# Fitting a nanobody to tRNA-acetylating toxin 3

The site on bacterial tRNA-acetylating toxin 3 poses a problem of mixed chemistry. Its helices and loops present leucines, alanines and aromatic rings, interspersed with lysines and small hydroxyl side chains. A binder has to cover the oily parts without stranding polar groups away from water.

Target sequence: MMFTDWHEAAIGKTHNRMNFDCGDADLNQFLQRHARQNHEKGTTKTYVALDNSDVTRIHGFYSVSPASLIYAQVPGAISKGLGRYDVPVFRLGRLAVDKSMQGQGLGAQLLLSAGKRCIQAALQVGGVALLIDAKNKQVCDWYKGFGAVPLNDQPLSLLLSFKTLYAALSASGRL

Starting nanobody, 113 residues: QVQLQESGGGLVQAGGSLRLSCAASGNLRSLGVMGWYRQAPGKEREFVAAIWGGGLTFYADSVKGRFTISRDNAKNTVYLQMNSLKPEDTAVYYCASIDPDYWGQGTQVTVSS

Folding the sequences together gives this model.
Amino acid sequence: MMFTDWHEAAIGKTHNRMNFDCGDADLNQFLQRHARQNHEKGTTKTYVALDNSDVTRIHGFYSVSPASLIYAQVPGAISKGLGRYDVPVFRLGRLAVDKSMQGQGLGAQLLLSAGKRCIQAALQVGGVALLIDAKNKQVCDWYKGFGAVPLNDQPLSLLLSFKTLYAALSASGRL
Amino acid sequence: QVQLQESGGGLVQAGGSLRLSCAASGNLRSLGVMGWYRQAPGKEREFVAAIWGGGLTFYADSVKGRFTISRDNAKNTVYLQMNSLKPEDTAVYYCASIDPDYWGQGTQVTVSS
């Protein structure tokens, strides 16, 4: 059964960043020290999954920002029908789930939520995919399971097309 | 190019169970959203269930709580466990991939009263 007793919010100062632990020190430090400041500056936007009963408790988070790729880097399945210009994308720079909540489907729900947010932004400014830089093969394989494909020249950098994300949103009733 | 092949259909009495399988073969990169659809005679094809990645599942209201979709990525196979079957579940069941779009040929499920 999937954990669903949460709601999403933009990171704020009342959220308990200090007790969050996803098992990765760099991701923990980002949430603790940088996420809110960067959110306010607009360099990277961070969204948190909050417990419905304790609205200060963070179960997970993701961060997104705009990005651009050289046309030659983009796999043909995604670049088909586009002009030979730089390809607008949104970088999913971070996605993390607290150790206590791992294995309950929250990571996939956050990926879908990031996709929905970026698709909605793309209606105003353009964009065709999420760009994901996986830190290792295990993380890369996890994203490939969702339909992400590697860049032509960087095997741990992946694109998850908005077409795939739209299909998942449609199936879920979350459009 | 990907091919999808369904199996596990058949005739079952109301209240019974069946498990459908959908095996994928060919160039298997990036089968992101996999799902099951069904079409009863004289009706439009309707969504039944979908799975995204290794864990996020979606169900039509008419099957929620009775059907379970699962995926074995090592075997490139998607399953639909159908419990508490009703005569209205009688249909041809199709396996599908979305982006890229591939469809199986379908497997008949018939639920007798």

Numbering runs sequentially along each chain rather than following an antibody scheme. All structures and binding changes here are computed, not measured, and reflect a model's assessment of each interface. Each candidate makes one replacement in the nanobody and is compared with the baseline, the best design up to that point.

## 1. G32R

What happens when CDR1 trades a glycine for arginine?

Result: Predicted affinity falls. The binder's Gly32 lightly brushes the target's Gly145, Phe146 and Gly147, and the arginine variant cannot be placed reliably. A long, charged side chain may find no room where the two backbones come so close.

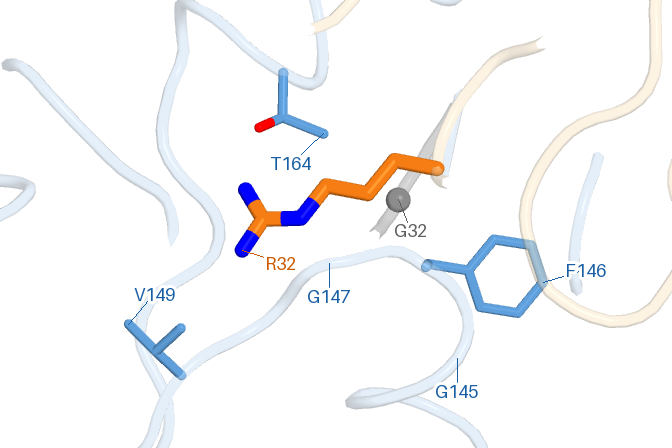
G32R near target Gly145, Phe146 and Gly147, with the old side chain in gray, the new one in orange and target residues in blue, as in every close-up. The close-ups each come from a single predicted structure, whose polar contacts are dashed; the description keeps to bonds found in a majority of the models.

## 2. L56V

How does valine compare with leucine in CDR2?

Result: The candidate is predicted to bind worse. The binder's Leu56 rests against the target's Met2 and Ala108, whereas valine leaves the binding geometry uncertain. Valine is also hydrophobic, but it is shorter and branches next to the backbone, so reach probably matters here.

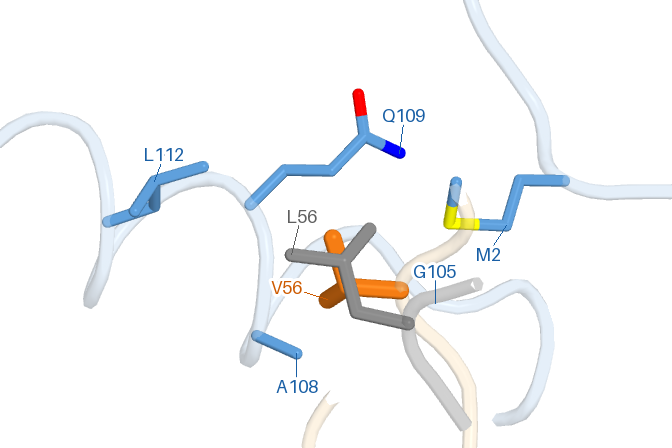
L56V with target Met2, Ala108, Gln109 and Leu112.

## 3. F58T

What does threonine do in place of a CDR2 phenylalanine?

Result: The replacement is computed to be unfavorable. The binder's Phe58 covers Ala171 and Ser172 on a target helix, and no dependable complex emerges with threonine. Such small target residues leave a shallow surface, which a broad ring plausibly covers better than a short polar group.

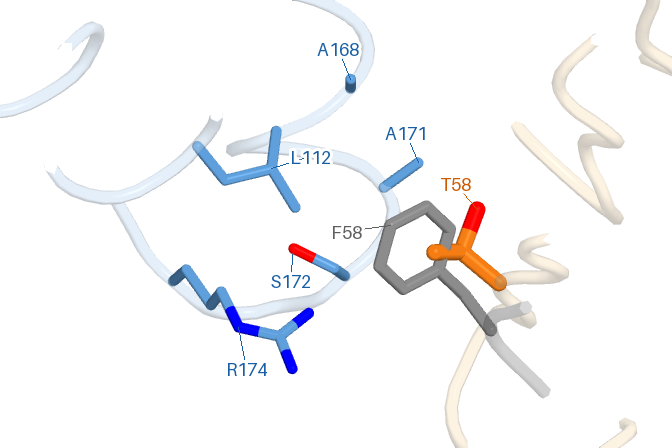
F58T beside target Ala168, Ala171 and Ser172.

## 4. W52F

How does a smaller aromatic compare with the CDR2 tryptophan?

Result: Predicted binding is weaker. The binder's Trp52 nestles among the target's Leu111, Leu112, Phe146, Leu165 and Ala168, and hydrogen-bonds to the Phe146 backbone. Phenylalanine has less surface and lacks the ring NH that can donate such a bond. Either difference could matter, and the variant's placement is too doubtful to tell them apart.

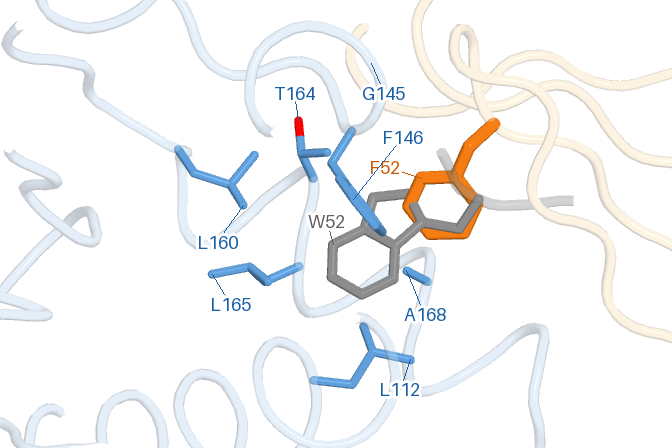
W52F among target Leu112, Phe146, Leu165 and Ala168.

## 5. F58N

What about asparagine at CDR2 position 58?

Result: This is a predicted loss. The ring that lay over the target's Ala171 and Ser172 is gone, and the model finds no trustworthy arrangement without it. An amide could in principle hydrogen-bond to serine, but it appears to be a poor substitute for a flat nonpolar face.

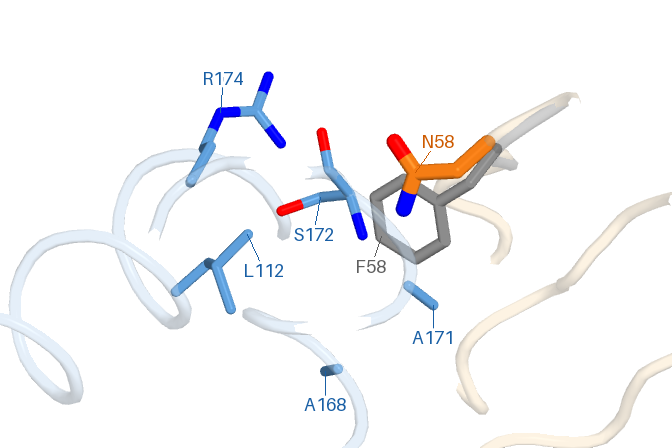
F58N laid onto the earlier design's pose, near target Ala171 and Ser172.

## 6. F58L

How does leucine fare at the same position?

Result: Predicted affinity drops. Leucine keeps the oily character that Phe58 brings to the target's Ala171 and Ser172, yet this complex is also uncertain. Taken with threonine and asparagine, that suggests the ring's size and shape matter beyond hydrophobicity alone.

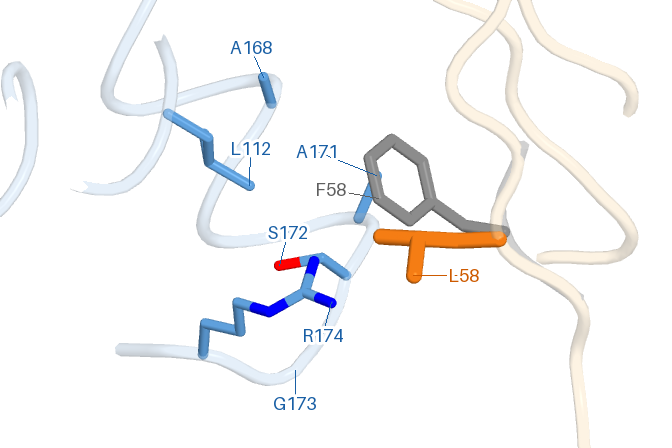
F58L laid onto the earlier design's pose, alongside target Ala168, Ala171 and Ser172.

## 7. I98L

What follows from swapping a CDR3 isoleucine for its isomer, leucine?

Result: The candidate is predicted to bind better, and it becomes the baseline. The binder's Ile98 sits against the target's Ala167, while Leu98 only grazes it, so the contacts do not explain the gain. Moving the branch point away from the backbone may let the loop settle more comfortably.

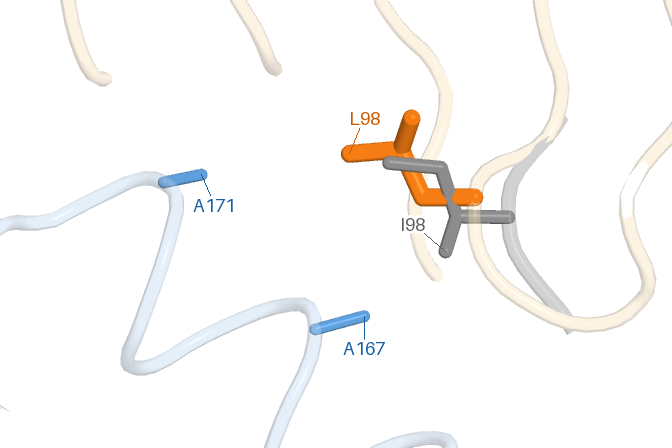
I98L next to target Ala167 and Ala171.

## 8. L98R

What if that CDR3 position carries arginine?

Result: Predicted affinity falls sharply. Leucine's light touch on the target's Ala167 gives way to a complex that cannot be modelled with confidence. Alanine offers a charge nothing to pair with, which may be why both nonpolar isomers fare better here.

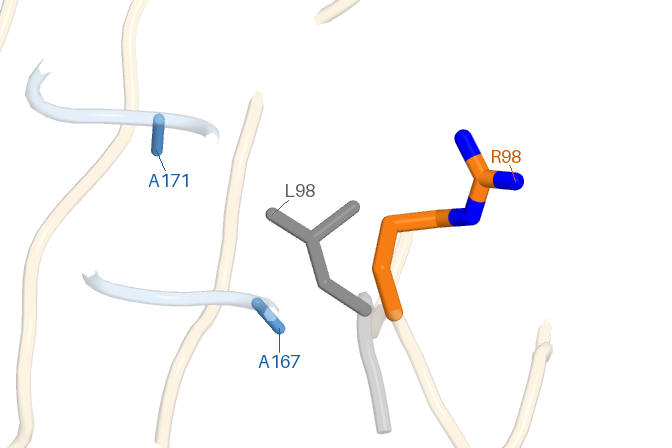
L98R laid onto the earlier design's pose, near target Ala167 and Ala171.

## 9. D99S

How does serine compare with the CDR3 aspartate?

Result: The replacement is computed to be strongly unfavorable. The binder's Asp99 hydrogen-bonds to the target's Ser161 and to both the side chain and backbone of Thr164, while leaning against Lys163 and Thr164. With serine, the placement becomes unreliable. One short, neutral hydroxyl probably cannot reproduce the network made by a two-oxygen carboxylate.

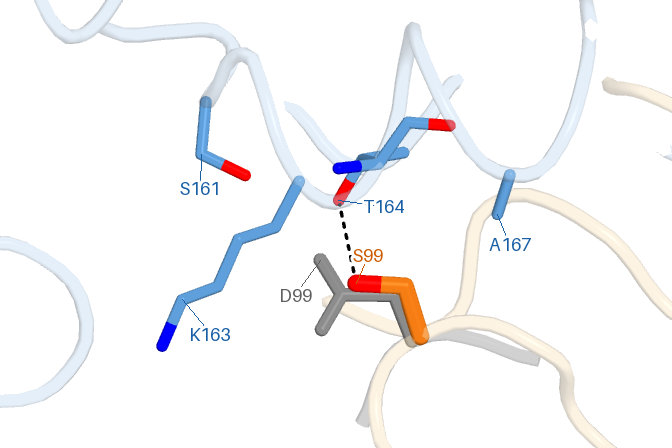
D99S with target Ser161, Lys163 and Thr164.

## 10. G54L

What does leucine do in place of a CDR2 glycine?

Result: Predicted binding is essentially unchanged, so the baseline stays. The binder's Gly54 skims the target's Phe146, whereas Leu54 lies against Trp142. Leucine and tryptophan are chemically compatible, but a new contact need not bring a net benefit. Losing glycine's flexibility may offset it.

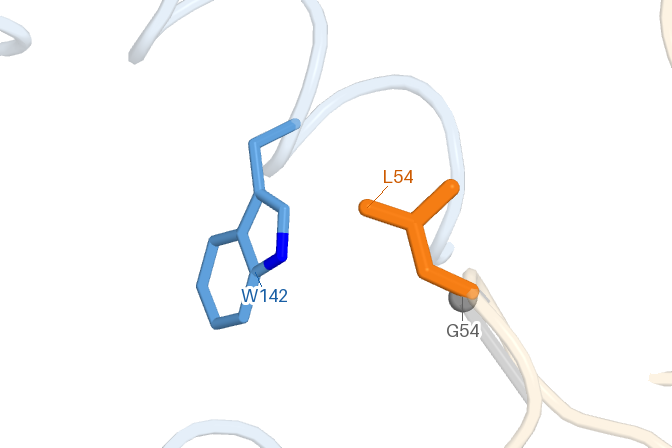
G54L beside target Trp142.

## 11. F58L

How does leucine at CDR2 position 58 fare now that the baseline includes Leu98?

Result: The candidate is predicted to bind far worse. Removing the ring from the target's Ala171 and Ser172 again leaves the complex in doubt. The larger drop is relative to an improved baseline, so it need not mean that the two positions interact.

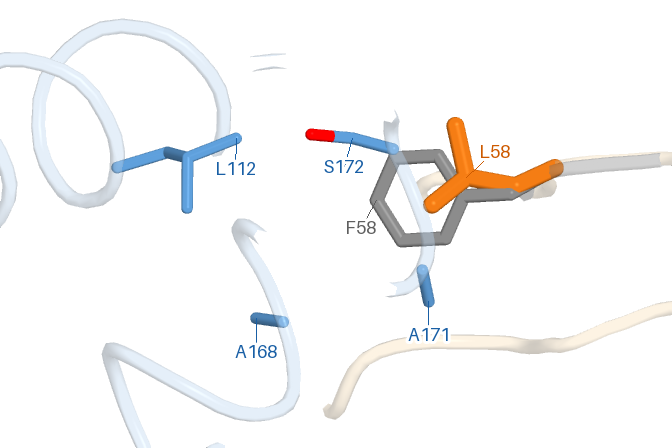
F58L laid onto the earlier design's pose, with target Leu112, Ala168, Ala171 and Ser172.

## 12. W52L

What happens with an aliphatic side chain at CDR2 position 52?

Result: The predicted loss is large. Tryptophan fills the target's hydrophobic hollow around Leu111, Leu112, Phe146, Leu165 and Ala168, while leucine yields no convincing fit. Like phenylalanine, it is smaller and has no side-chain donor for the Phe146 backbone. The hollow seems to call for tryptophan's bulk, its hydrogen bond, or both.

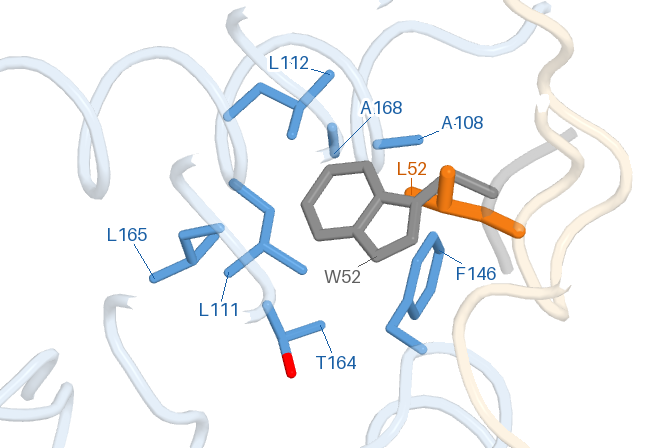
W52L among target Leu111, Leu112, Phe146, Leu165 and Ala168.

## 13. D99G

What if CDR3 position 99 has no side chain at all?

Result: Predicted binding is much weaker. Glycine removes the binder's carboxylate from beside the target's Ser161, Lys163 and Thr164, and the variant's position on the target is unresolved. Glycine may also loosen the loop, but the similar outcome with serine points to the missing carboxylate as the shared cause.

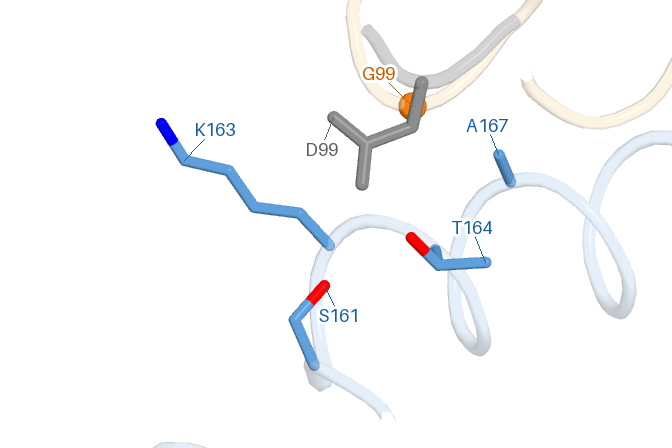
D99G near target Ser161, Lys163 and Thr164.

## 14. P100Y

How does tyrosine compare with the CDR3 proline?

Result: Predicted affinity rises sharply, and Tyr100 joins Leu98 in the baseline. The binder's Pro100 has no consistent contact with the target, and tyrosine only just reaches the target's Thr164. Elsewhere, the binder's Trp52 gains contact with Thr164, while its Asp99 loses the hydrogen bond to that residue's backbone.

So light a touch hardly accounts for so large a change. Releasing proline's backbone constraint may let CDR3 sit differently, though this candidate cannot separate that effect from adding a ring.

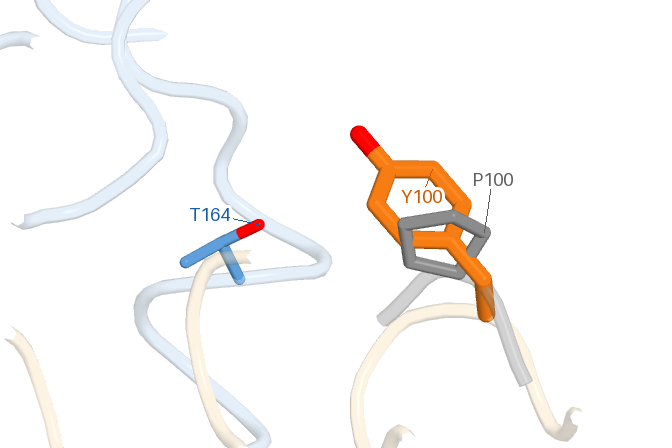
P100Y beside target Thr164.

## 15. G55I

What does isoleucine do in place of the glycine at CDR2 position 55?

Result: This is a predicted gain, and the replacement is kept. The binder's Gly55 makes only faint contact with the target's Met2, whereas Ile55 fits against Ala108 and Phe146. The binder's framework residue Phe47 also regains the contact with target Ala171 that it had at the start. Isoleucine probably extends the nonpolar seal around the hollow that holds Trp52.

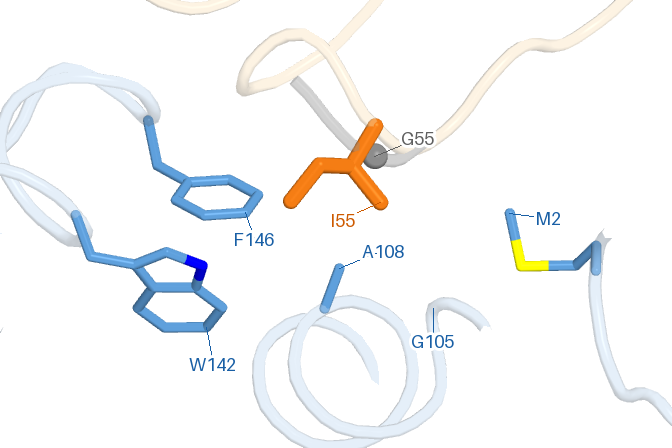
G55I with target Met2, Ala108 and Phe146.

## The final design

The best design combines I98L, P100Y and G55I. It is predicted to bind far better than the starting nanobody, and its interface is modelled with confidence.

Final sequence: QVQLQESGGGLVQAGGSLRLSCAASGNLRSLGVMGWYRQAPGKEREFVAAIWGGILTFYADSVKGRFTISRDNAKNTVYLQMNSLKPEDTAVYYCASLDYDYWGQGTQVTVSS

In this complex, the binder's Tyr100 rests against the target's Lys163, and its Leu56 reaches Gln109 and Leu112 as well as Met2 and Ala108. The binder's Asp99 keeps a hydrogen bond to Thr164, but no longer has one to Ser161.

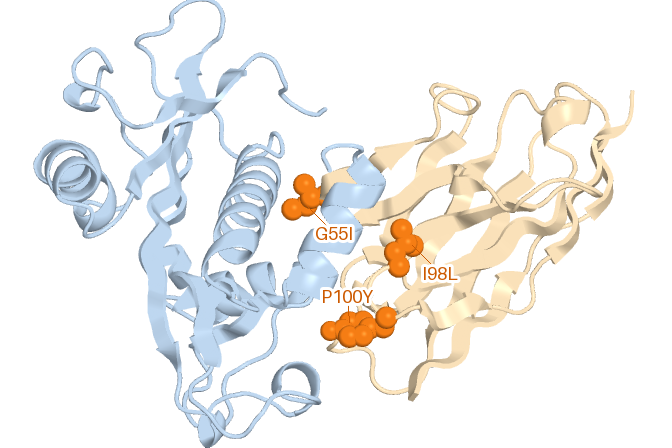
The whole final complex, with the target in pale blue, the binder in pale orange and the side chains that differ from the start as orange spheres.

## What this target wants

The predictions favor a hydrophobic core built on the binder's CDR2. Tryptophan at 52 fills the target's leucine-lined hollow and bonds to the Phe146 backbone. Isoleucine at 55 and leucine at 56 cover the surface around target Ala108, and phenylalanine at 58 lies over Ala171 and Ser172. The binder's Val33 and Phe47 also meet that alanine-rich helix, though neither is varied here.

In CDR3, the predictions favor leucine at 98, aspartate at 99 as a polar anchor to target Thr164, and tyrosine over proline at 100.

They argue against smaller side chains at binder positions 52, 56 and 58, removing the carboxylate at 99, and placing arginine at 32 or 98. Those variants all have uncertain structures, so the preferences are firmer than the explanations. Added hydrophobic bulk is favored only in particular places: isoleucine at 55 brings a predicted gain, while leucine next door at 54 makes no clear difference.